Designing a nanobody against a HicB family antitoxin

How can a few antibody loops grip a surface that mixes oily side chains, charges of both signs and exposed backbone? That is the problem posed by this site on a type II toxin-antitoxin system HicB family antitoxin from Betaproteobacteria. The binder is a nanobody (VHH), and the target sequence may be a single domain of the protein.

Target: MVTFMAFVRRQADGSCTVEFPDLPGCVAVAAHPEHAGALAGDELARYLAALTQFGEPIPKPSSNAQLAHDPRRGNAELVAFGIDPRLLGLAHALTYHTL

Starting nanobody: QVQLQESGGGLVQAGGSLRLSCAASGGIFSGGAMAWFRQAPGKAREFAAGISIRFGRTDYEDSVKGRFTISRDNAKNTMYLQMNSLKPEDTAVYYCAASKSALVAALVWRRDNQYWGKGTQVTVSS

Predicted starting complex, target first:
């Protein structure tokens, strides 16, 4: 199990954004906050599968303490997302179907 | 925030070439994605080509494959579209688009978190 912290922000229109500070360009937008977790988990899985497919290392996750004081956080909530490395093969297959 | 500025459009004869440029600010070149869309007279805006800045991966609409090449220069925060073997049916306004998401798919370019340029006219005469 690998865990990445995300910055979660509620927007004025009620939507929710999830950004992973350790994974540049890993971003999910949910129209309704109750869907943010699933959409972000799916995006995380696809992003990690892309790293593996392209021969790039999965970065070591930053600690909660490091990110709590990160200037990029602003007013974002810190949320932990776990992923089982054995599932990355399945996420990779799904990524090909969406491109 | 994110600002996009296209350039390089113009008039060219069929069989000719043009190179479009789009400069992007606001963190797109830290890990996002960019694309070109085009809108021909009387038609809907359509995806033409896209590139993931994070991964360097590209995607093309079938009608332009082999003739158009999308690329980027990270040092200049600029995306390019090299258009070769131009046809009159390539005549359109070409729009630069950008997203903070690194994963490029044509369907996701219609979601929130997308930014658009003003467009540049490309006219291909016979």
């Amino acid at each position: 199990m690998v865990t990445f912290m995300a910055f979660v922000r509620r927007q004025a229109d009620g939507s929710c954004t999830v950004e992973f500070p350790d994974l540049p360009g890993c971003v999910a937008v949910a129209a309704h906050p109750e869907h943010a977790g699933a959409l972000a988990g799916d995006e995380l899985a696809r992003y990690l599968a892309a790293l593996t497919q392209f021969g790039e290392p999965i970065p070591k996750p930053s600690s909660n303490a490091q990110l709590a004081h990160d200037p990029r956080r602003g007013n974002a909530e810190l949320v932990a997302f776990g992923i089982d490395p054995r599932l990355l093969g399945l996420a990779h297959a799904l990524t090909y179907h969406t491109l | 925030q994110v600002q996009l500025q296209e350039s390089g459009g113009g008039l060219v004869q069929a069989g000719g070439s043009l190179r479009l440029s789009c400069a992007a600010s606001g963190g797109i070149f830290s890990g996002g994605a960019m694309a070109w869309f085009r809108q021909a007279p009387g038609k809907a805006r359509e995806f033409a080509a896209g590139i993931s800045i994070r991964f360097g991966r590209t995607d093309y609409e079938d009608s332009v494959k082999g003739r158009f090449t999308i690329s980027r220069d990270n040092a200049k925060n600029t995306m390019y579209l090299q258009m070769n073997s131009l046809k009159p049916e390539d005549t359109a306004v070409y729009y630069c688009a950008a997203s903070k998401s690194a994963l490029v798919a044509a369907l996701v370019w219609r979601r929130d978190n997308q930014y658009w340029g003003k467009g540049t006219q490309v006219t291909v005469s016979s």

Residues are numbered sequentially along each chain, with no antibody numbering scheme. The target presents helical residues E43, R46, Y47, A50, L51 and F54, strand residues V27, A28 and V29, and loop residues P24, G25 and E56. The nanobody meets them with its CDR2 and CDR3 loops. Each round makes one change to the running best, initially the starting nanobody, and is compared with it. All structures here, and all verdicts on whether binding rises, falls or holds, are computed rather than measured.

Round 1. The nanobody's R111, in CDR3, has no steady contact with the target. What does R111Y do? Result: predicted affinity is about the same, and the starting design stays. The tyrosine finds no lasting partner either, which probably explains the indifference, although the nanobody's R57 now rests against the target's L99.

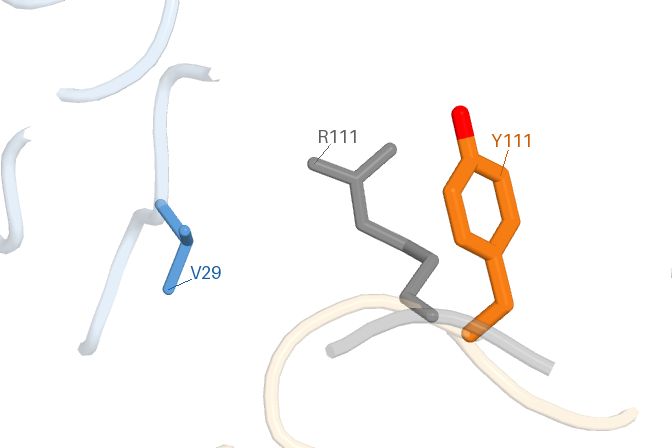
R111Y near the target's V29, with the old side chain in gray, the new one in orange and target residues in blue. The close-ups each come from a single predicted structure, whose polar contacts are dashed; the text follows the consensus of the predictions, so the two can differ.

Round 2. In CDR3, A102 lies against the target's G25, and their backbones share a hydrogen bond. How does A102I fare? Result: it is expected to hurt badly and is dropped. No reliable pose emerges. Backbone pairing brings two chains close, so a branched side chain probably lacks room.

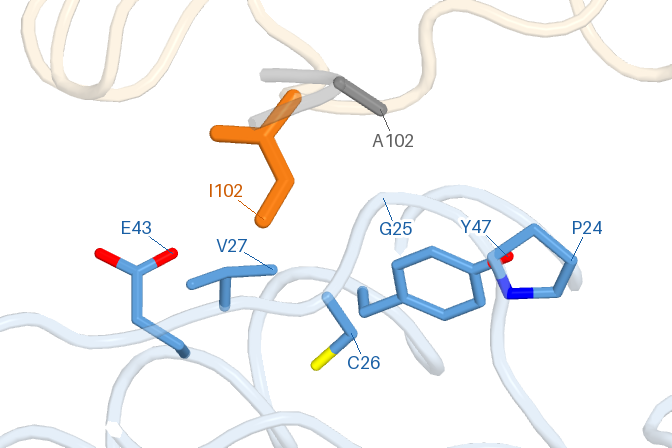
A102I with the target's P24, G25, C26, V27, E43 and Y47.

Round 3. What about A102S, which adds only a hydroxyl to the alanine that sits on and bonds to the target's G25? Result: predicted affinity is again far lower, with no dependable placement, so alanine stays. Taken with isoleucine, this suggests a snug spot that accepts neither extra bulk nor a polar group that would have to shed water.

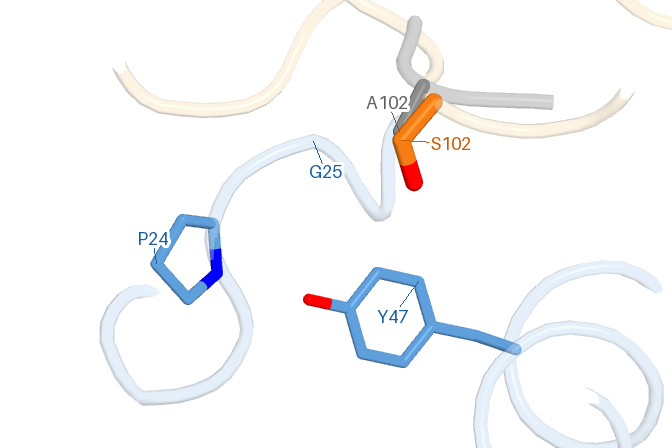
A102S with the target's P24, G25 and Y47.

Round 4. The nanobody's R54, in CDR2, hydrogen-bonds to the target's Y47 and forms a salt bridge with its E56. What follows from R54F? Result: the change is expected to hurt greatly and is not kept. The binding geometry becomes uncertain. A phenyl ring has neither a charge nor a hydrogen-bond donor, a likely reason for the loss.

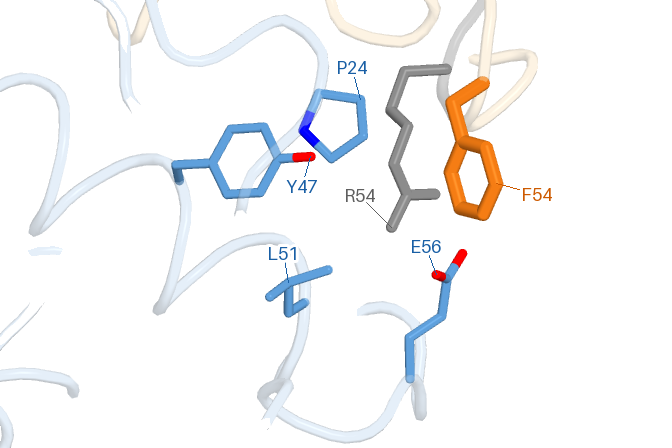
R54F, laid onto the earlier design's pose, with the target's P24, Y47, L51 and E56.

Round 5. S101, in CDR3, only grazes the target's G25, V27 and E43. What happens with S101Y? Result: predicted affinity is much lower, and serine remains. The variant cannot be positioned with confidence. Light contact need not mean ample space, and the ring may be too large to fit beside the target's strand and helix.

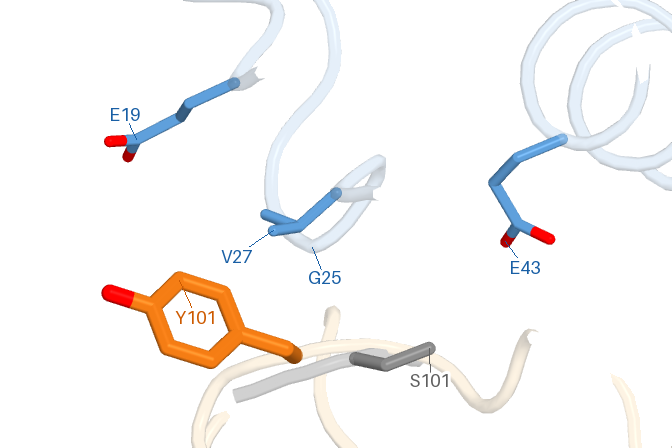
S101Y with the target's E19, G25, V27 and E43.

Round 6. R54M puts a long, flexible, neutral chain in place of the arginine bonded to the target's Y47 and E56. What is the effect? Result: it is expected to hurt severely and is discarded. No trustworthy pose is found, suggesting that reach and flexibility cannot replace arginine's charged tip.

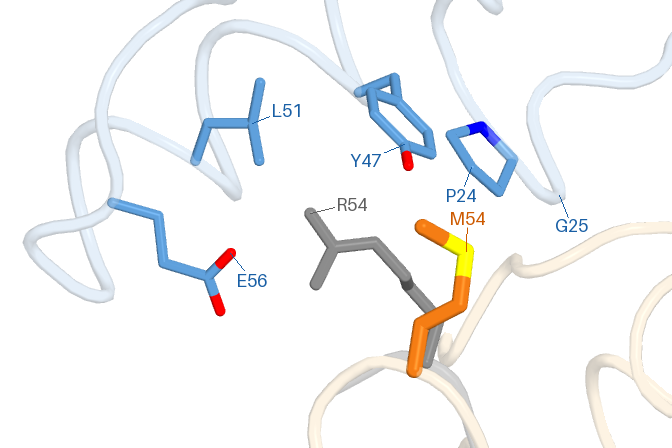
R54M, laid onto the earlier design's pose, with the target's P24, G25, Y47, L51 and E56.

Round 7. The same arginine, partner to the target's Y47 and E56, lies near a hydrophobic patch. How does R54L compare? Result: predicted affinity is far lower, so arginine stays. The complex has no well-defined arrangement. Any nonpolar contact leucine might offer apparently fails to repay the lost charge.

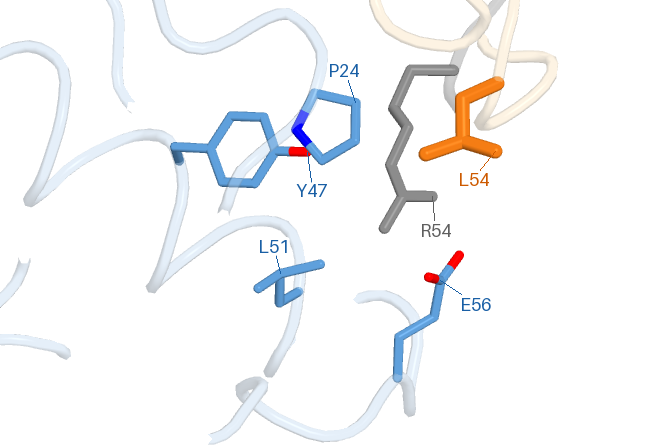
R54L, laid onto the earlier design's pose, with the target's P24, Y47, L51 and E56.

Round 8. R54Y offers a ring and a hydroxyl where arginine bonds to the target's Y47 and E56. Does predicted affinity move? Result: it is much lower, and the change is left behind. The pose is again unreliable. Tyrosine can donate a hydrogen bond, but it is neutral and rigid, which probably makes it a poor substitute beside a glutamate.

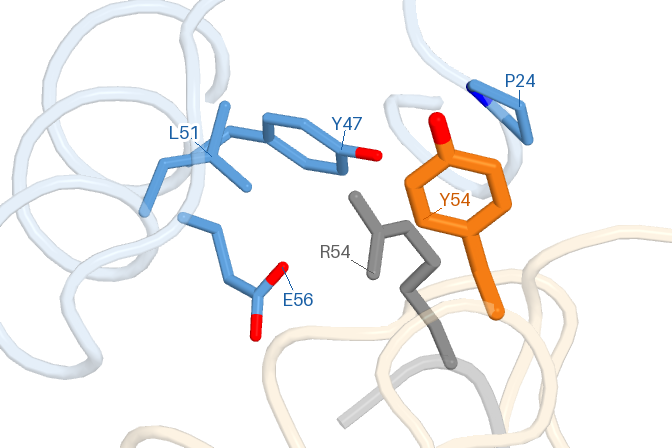
R54Y with the target's P24, Y47, L51 and E56.

Round 9. What if R54A trims that arginine, with its links to the target's Y47 and E56, to a methyl group? Result: this too is expected to hurt greatly and is rejected. No convincing pose remains. Alanine is unlikely to clash, so the losses here probably reflect something arginine supplies more than crowding by its replacements.

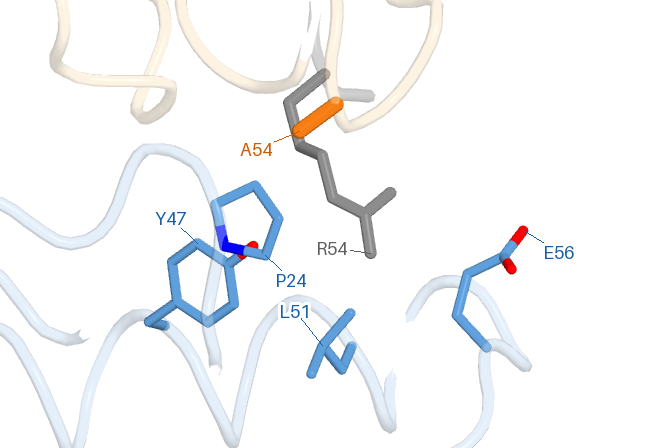
R54A with the target's P24, Y47, L51 and E56.

Round 10. Back in CDR3, S101 makes only glancing contact with the target's G25, V27 and E43. What does S101N do? Result: predicted affinity is higher, and this variant becomes the running best. N101 hydrogen-bonds to the target's E43 and to the backbone of V27, while the nanobody's F55 gains contact with E56. The amide seems long enough to link strand and helix, which serine does not, without tyrosine's bulk.

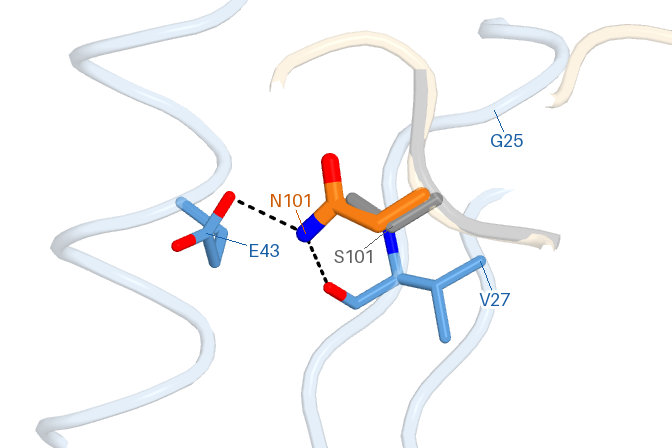
S101N with the target's G25, V27 and E43.

Round 11. Next door, the nanobody's K100 brushes the target's G25 and V27. How does K100Q fare? Result: it is expected to hurt, so lysine is retained. Q100 sits more fully against V27, so the contacts do not explain the decline. Losing a positive charge near an acidic target surface is one possibility.

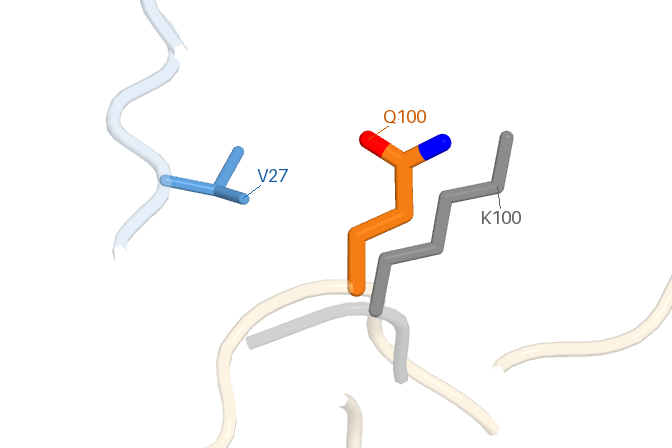
K100Q with the target's V27.

Round 12. With N101 in place, the nanobody's R54 still bonds to the target's Y47 and E56. What does R54L do in this setting? Result: predicted affinity is far lower, and the running best stands. Once more the nanobody has no credible placement. The added CDR3 hydrogen bonds apparently cannot cover for the loss in CDR2.

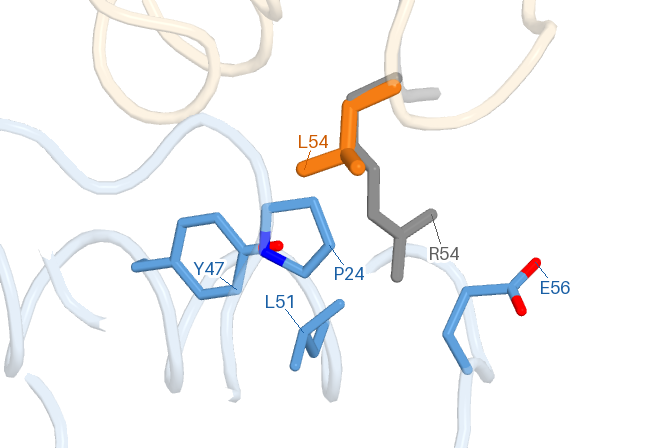
R54L in the N101 design, with the target's P24, Y47, L51 and E56.

Round 13. The nanobody's F55, in CDR2, nestles against the target's Y47, L51, F54 and E56. What comes of F55L? Result: the change is expected to hurt badly and is dropped. The pose is left in doubt. Leucine is also hydrophobic, so the patch probably needs the broad, flat shape of a phenyl ring.

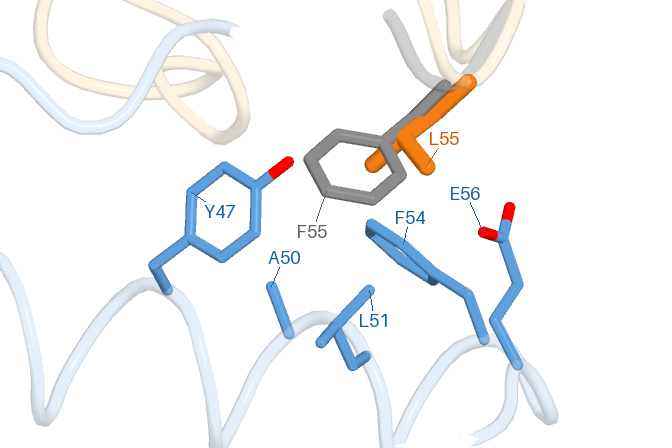
F55L, laid onto the earlier design's pose, with the target's Y47, A50, L51, F54 and E56.

Round 14. R57, also in CDR2, leans on the target's F54. What is the effect of R57N? Result: it is expected to help and joins S101N in the running best. N57 keeps the contact with F54, so that contact does not need arginine. Elsewhere, the nanobody's R110 forms a salt bridge with the target's E43, though it also approaches the like-charged R46. The gain may come from that bridge or from having a less floppy side chain at 57.

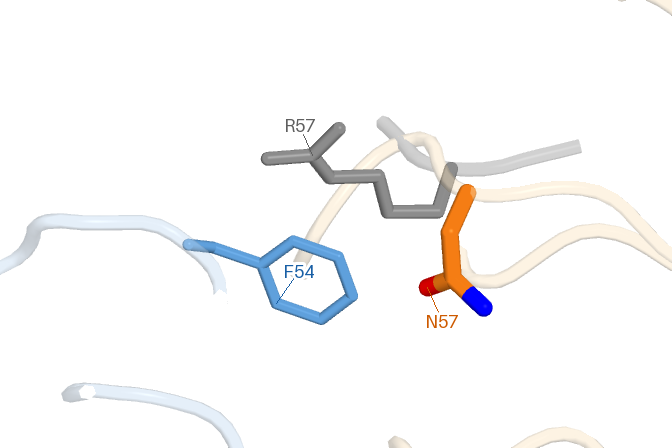
R57N with the target's F54.

Round 15. The nanobody's F55 now covers the target's Y47, A50, L51 and F54. How does F55Y, which adds a hydroxyl to the ring, compare? Result: predicted affinity is much lower, and phenylalanine stays. No secure pose is obtained. The hydroxyl may be crowded or buried without a partner; together with leucine, this points to a pocket selective for both shape and nonpolar character.

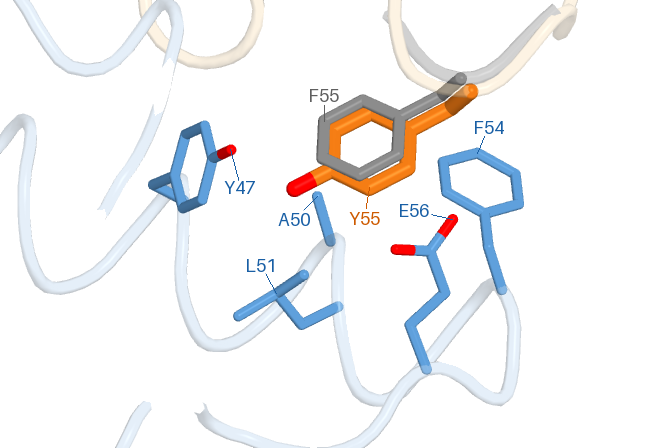
F55Y, laid onto the earlier design's pose, with the target's Y47, A50, L51, F54 and E56.

Round 16. W109, in CDR3, makes no persistent contact with the target. What does W109D do? Result: predicted affinity is higher, and the change is carried forward. D109 has no steady contact either, but its neighbors trade roles. The nanobody's R110 leaves the target's E43 and R46, while R111, idle in round 1, takes over the salt bridge to E43 and lies against R46 despite their matching charges. The benefit is probably indirect, arising from a rearranged loop.

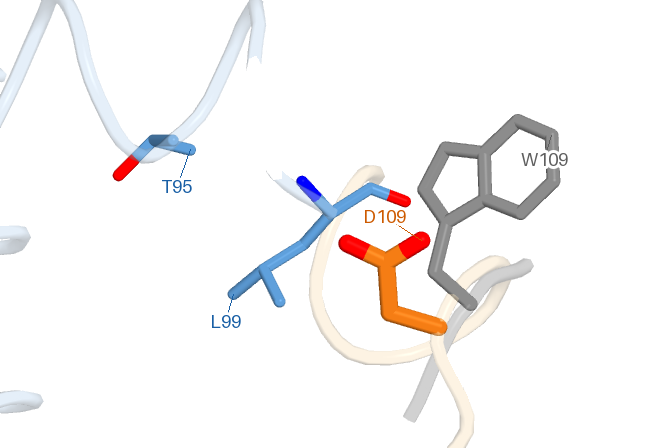
W109D with the target's T95 and L99.

Round 17. The nanobody's R54 retains its hydrogen bond to the target's Y47 and its salt bridge to E56. What happens with R54K? Result: predicted affinity is essentially unchanged, and the running best keeps arginine. K54 only skims the target's P24 and Y47, with neither of the old bonds. Since the neutral replacements fare so poorly, positive charge in this area may matter more than those exact bonds.

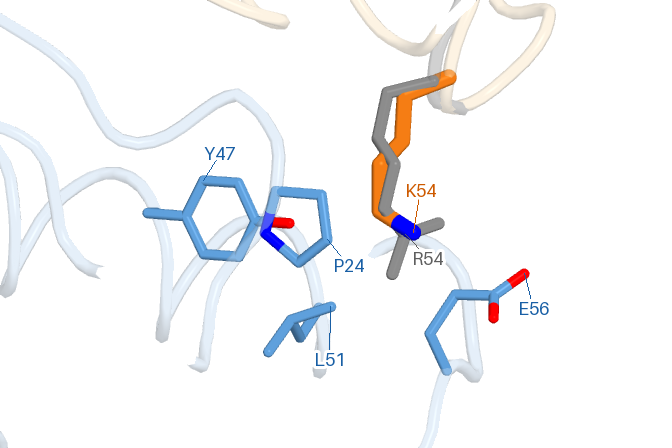
R54K with the target's P24, Y47, L51 and E56.

Round 18. R54Q swaps the arginine that engages the target's Y47 and E56 for a neutral amide. How does it fare? Result: it is expected to hurt greatly and is not adopted. The docking becomes uncertain. Glutamine is fairly long and can donate hydrogen bonds, so its contrast with lysine strengthens the inference that charge is what counts.

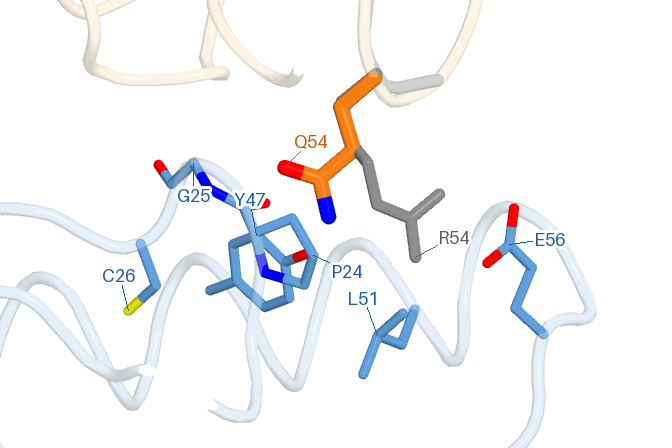
R54Q, laid onto the earlier design's pose, with the target's P24, G25, C26, Y47, L51 and E56.

Round 19. The nanobody's N101 rests on the target's V27 and hydrogen-bonds to both its backbone and E43. What follows from N101G? Result: predicted affinity is far lower, so asparagine stays. G101 makes only faint contact with G25 and V27. The nanobody's D109 gains a salt bridge to the target's R46, while R111 stops resting on that residue. The new bridge apparently cannot offset the lost hydrogen bonds, and glycine may also loosen the loop.

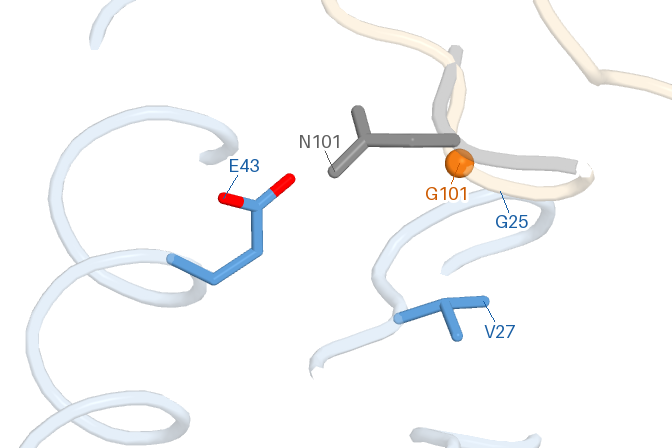
N101G with the target's G25, V27 and E43.

The best design overall is the one from round 16, carrying R57N, S101N and W109D. Its predicted affinity is far higher than that of the starting nanobody, and its interface is modelled with confidence.

Final nanobody: QVQLQESGGGLVQAGGSLRLSCAASGGIFSGGAMAWFRQAPGKAREFAAGISIRFGNTDYEDSVKGRFTISRDNAKNTMYLQMNSLKPEDTAVYYCAASKNALVAALVDRRDNQYWGKGTQVTVSS

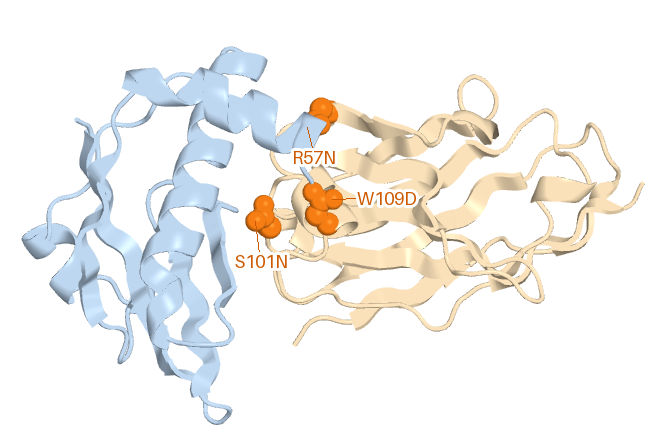
The whole final complex, with the target in pale blue, the nanobody in pale orange and the side chains that differ from the start as orange spheres.

What does this target want from a binder? In CDR2, the predictions favor a positive side chain at 54, near the target's Y47 and E56: arginine makes defined bonds, and lysine does about as well. They favor phenylalanine at 55, set against the target's Y47, A50, L51, F54 and E56, and asparagine over arginine at 57.

In CDR3, they favor asparagine at 101 to link the target's V27 backbone with E43, and alanine at 102, which pairs backbones with G25 and also touches Y47 in the final design. Lysine is preferred to glutamine at 100. The nanobody's L103, never varied, rests on the target's R46. Aspartate is preferred to tryptophan at 109, seemingly because it lets the nanobody's R111 pair with the target's E43.

The predictions argue against neutral residues at nanobody position 54, leucine or tyrosine at 55, tyrosine or glycine at 101, and added bulk or polarity at 102.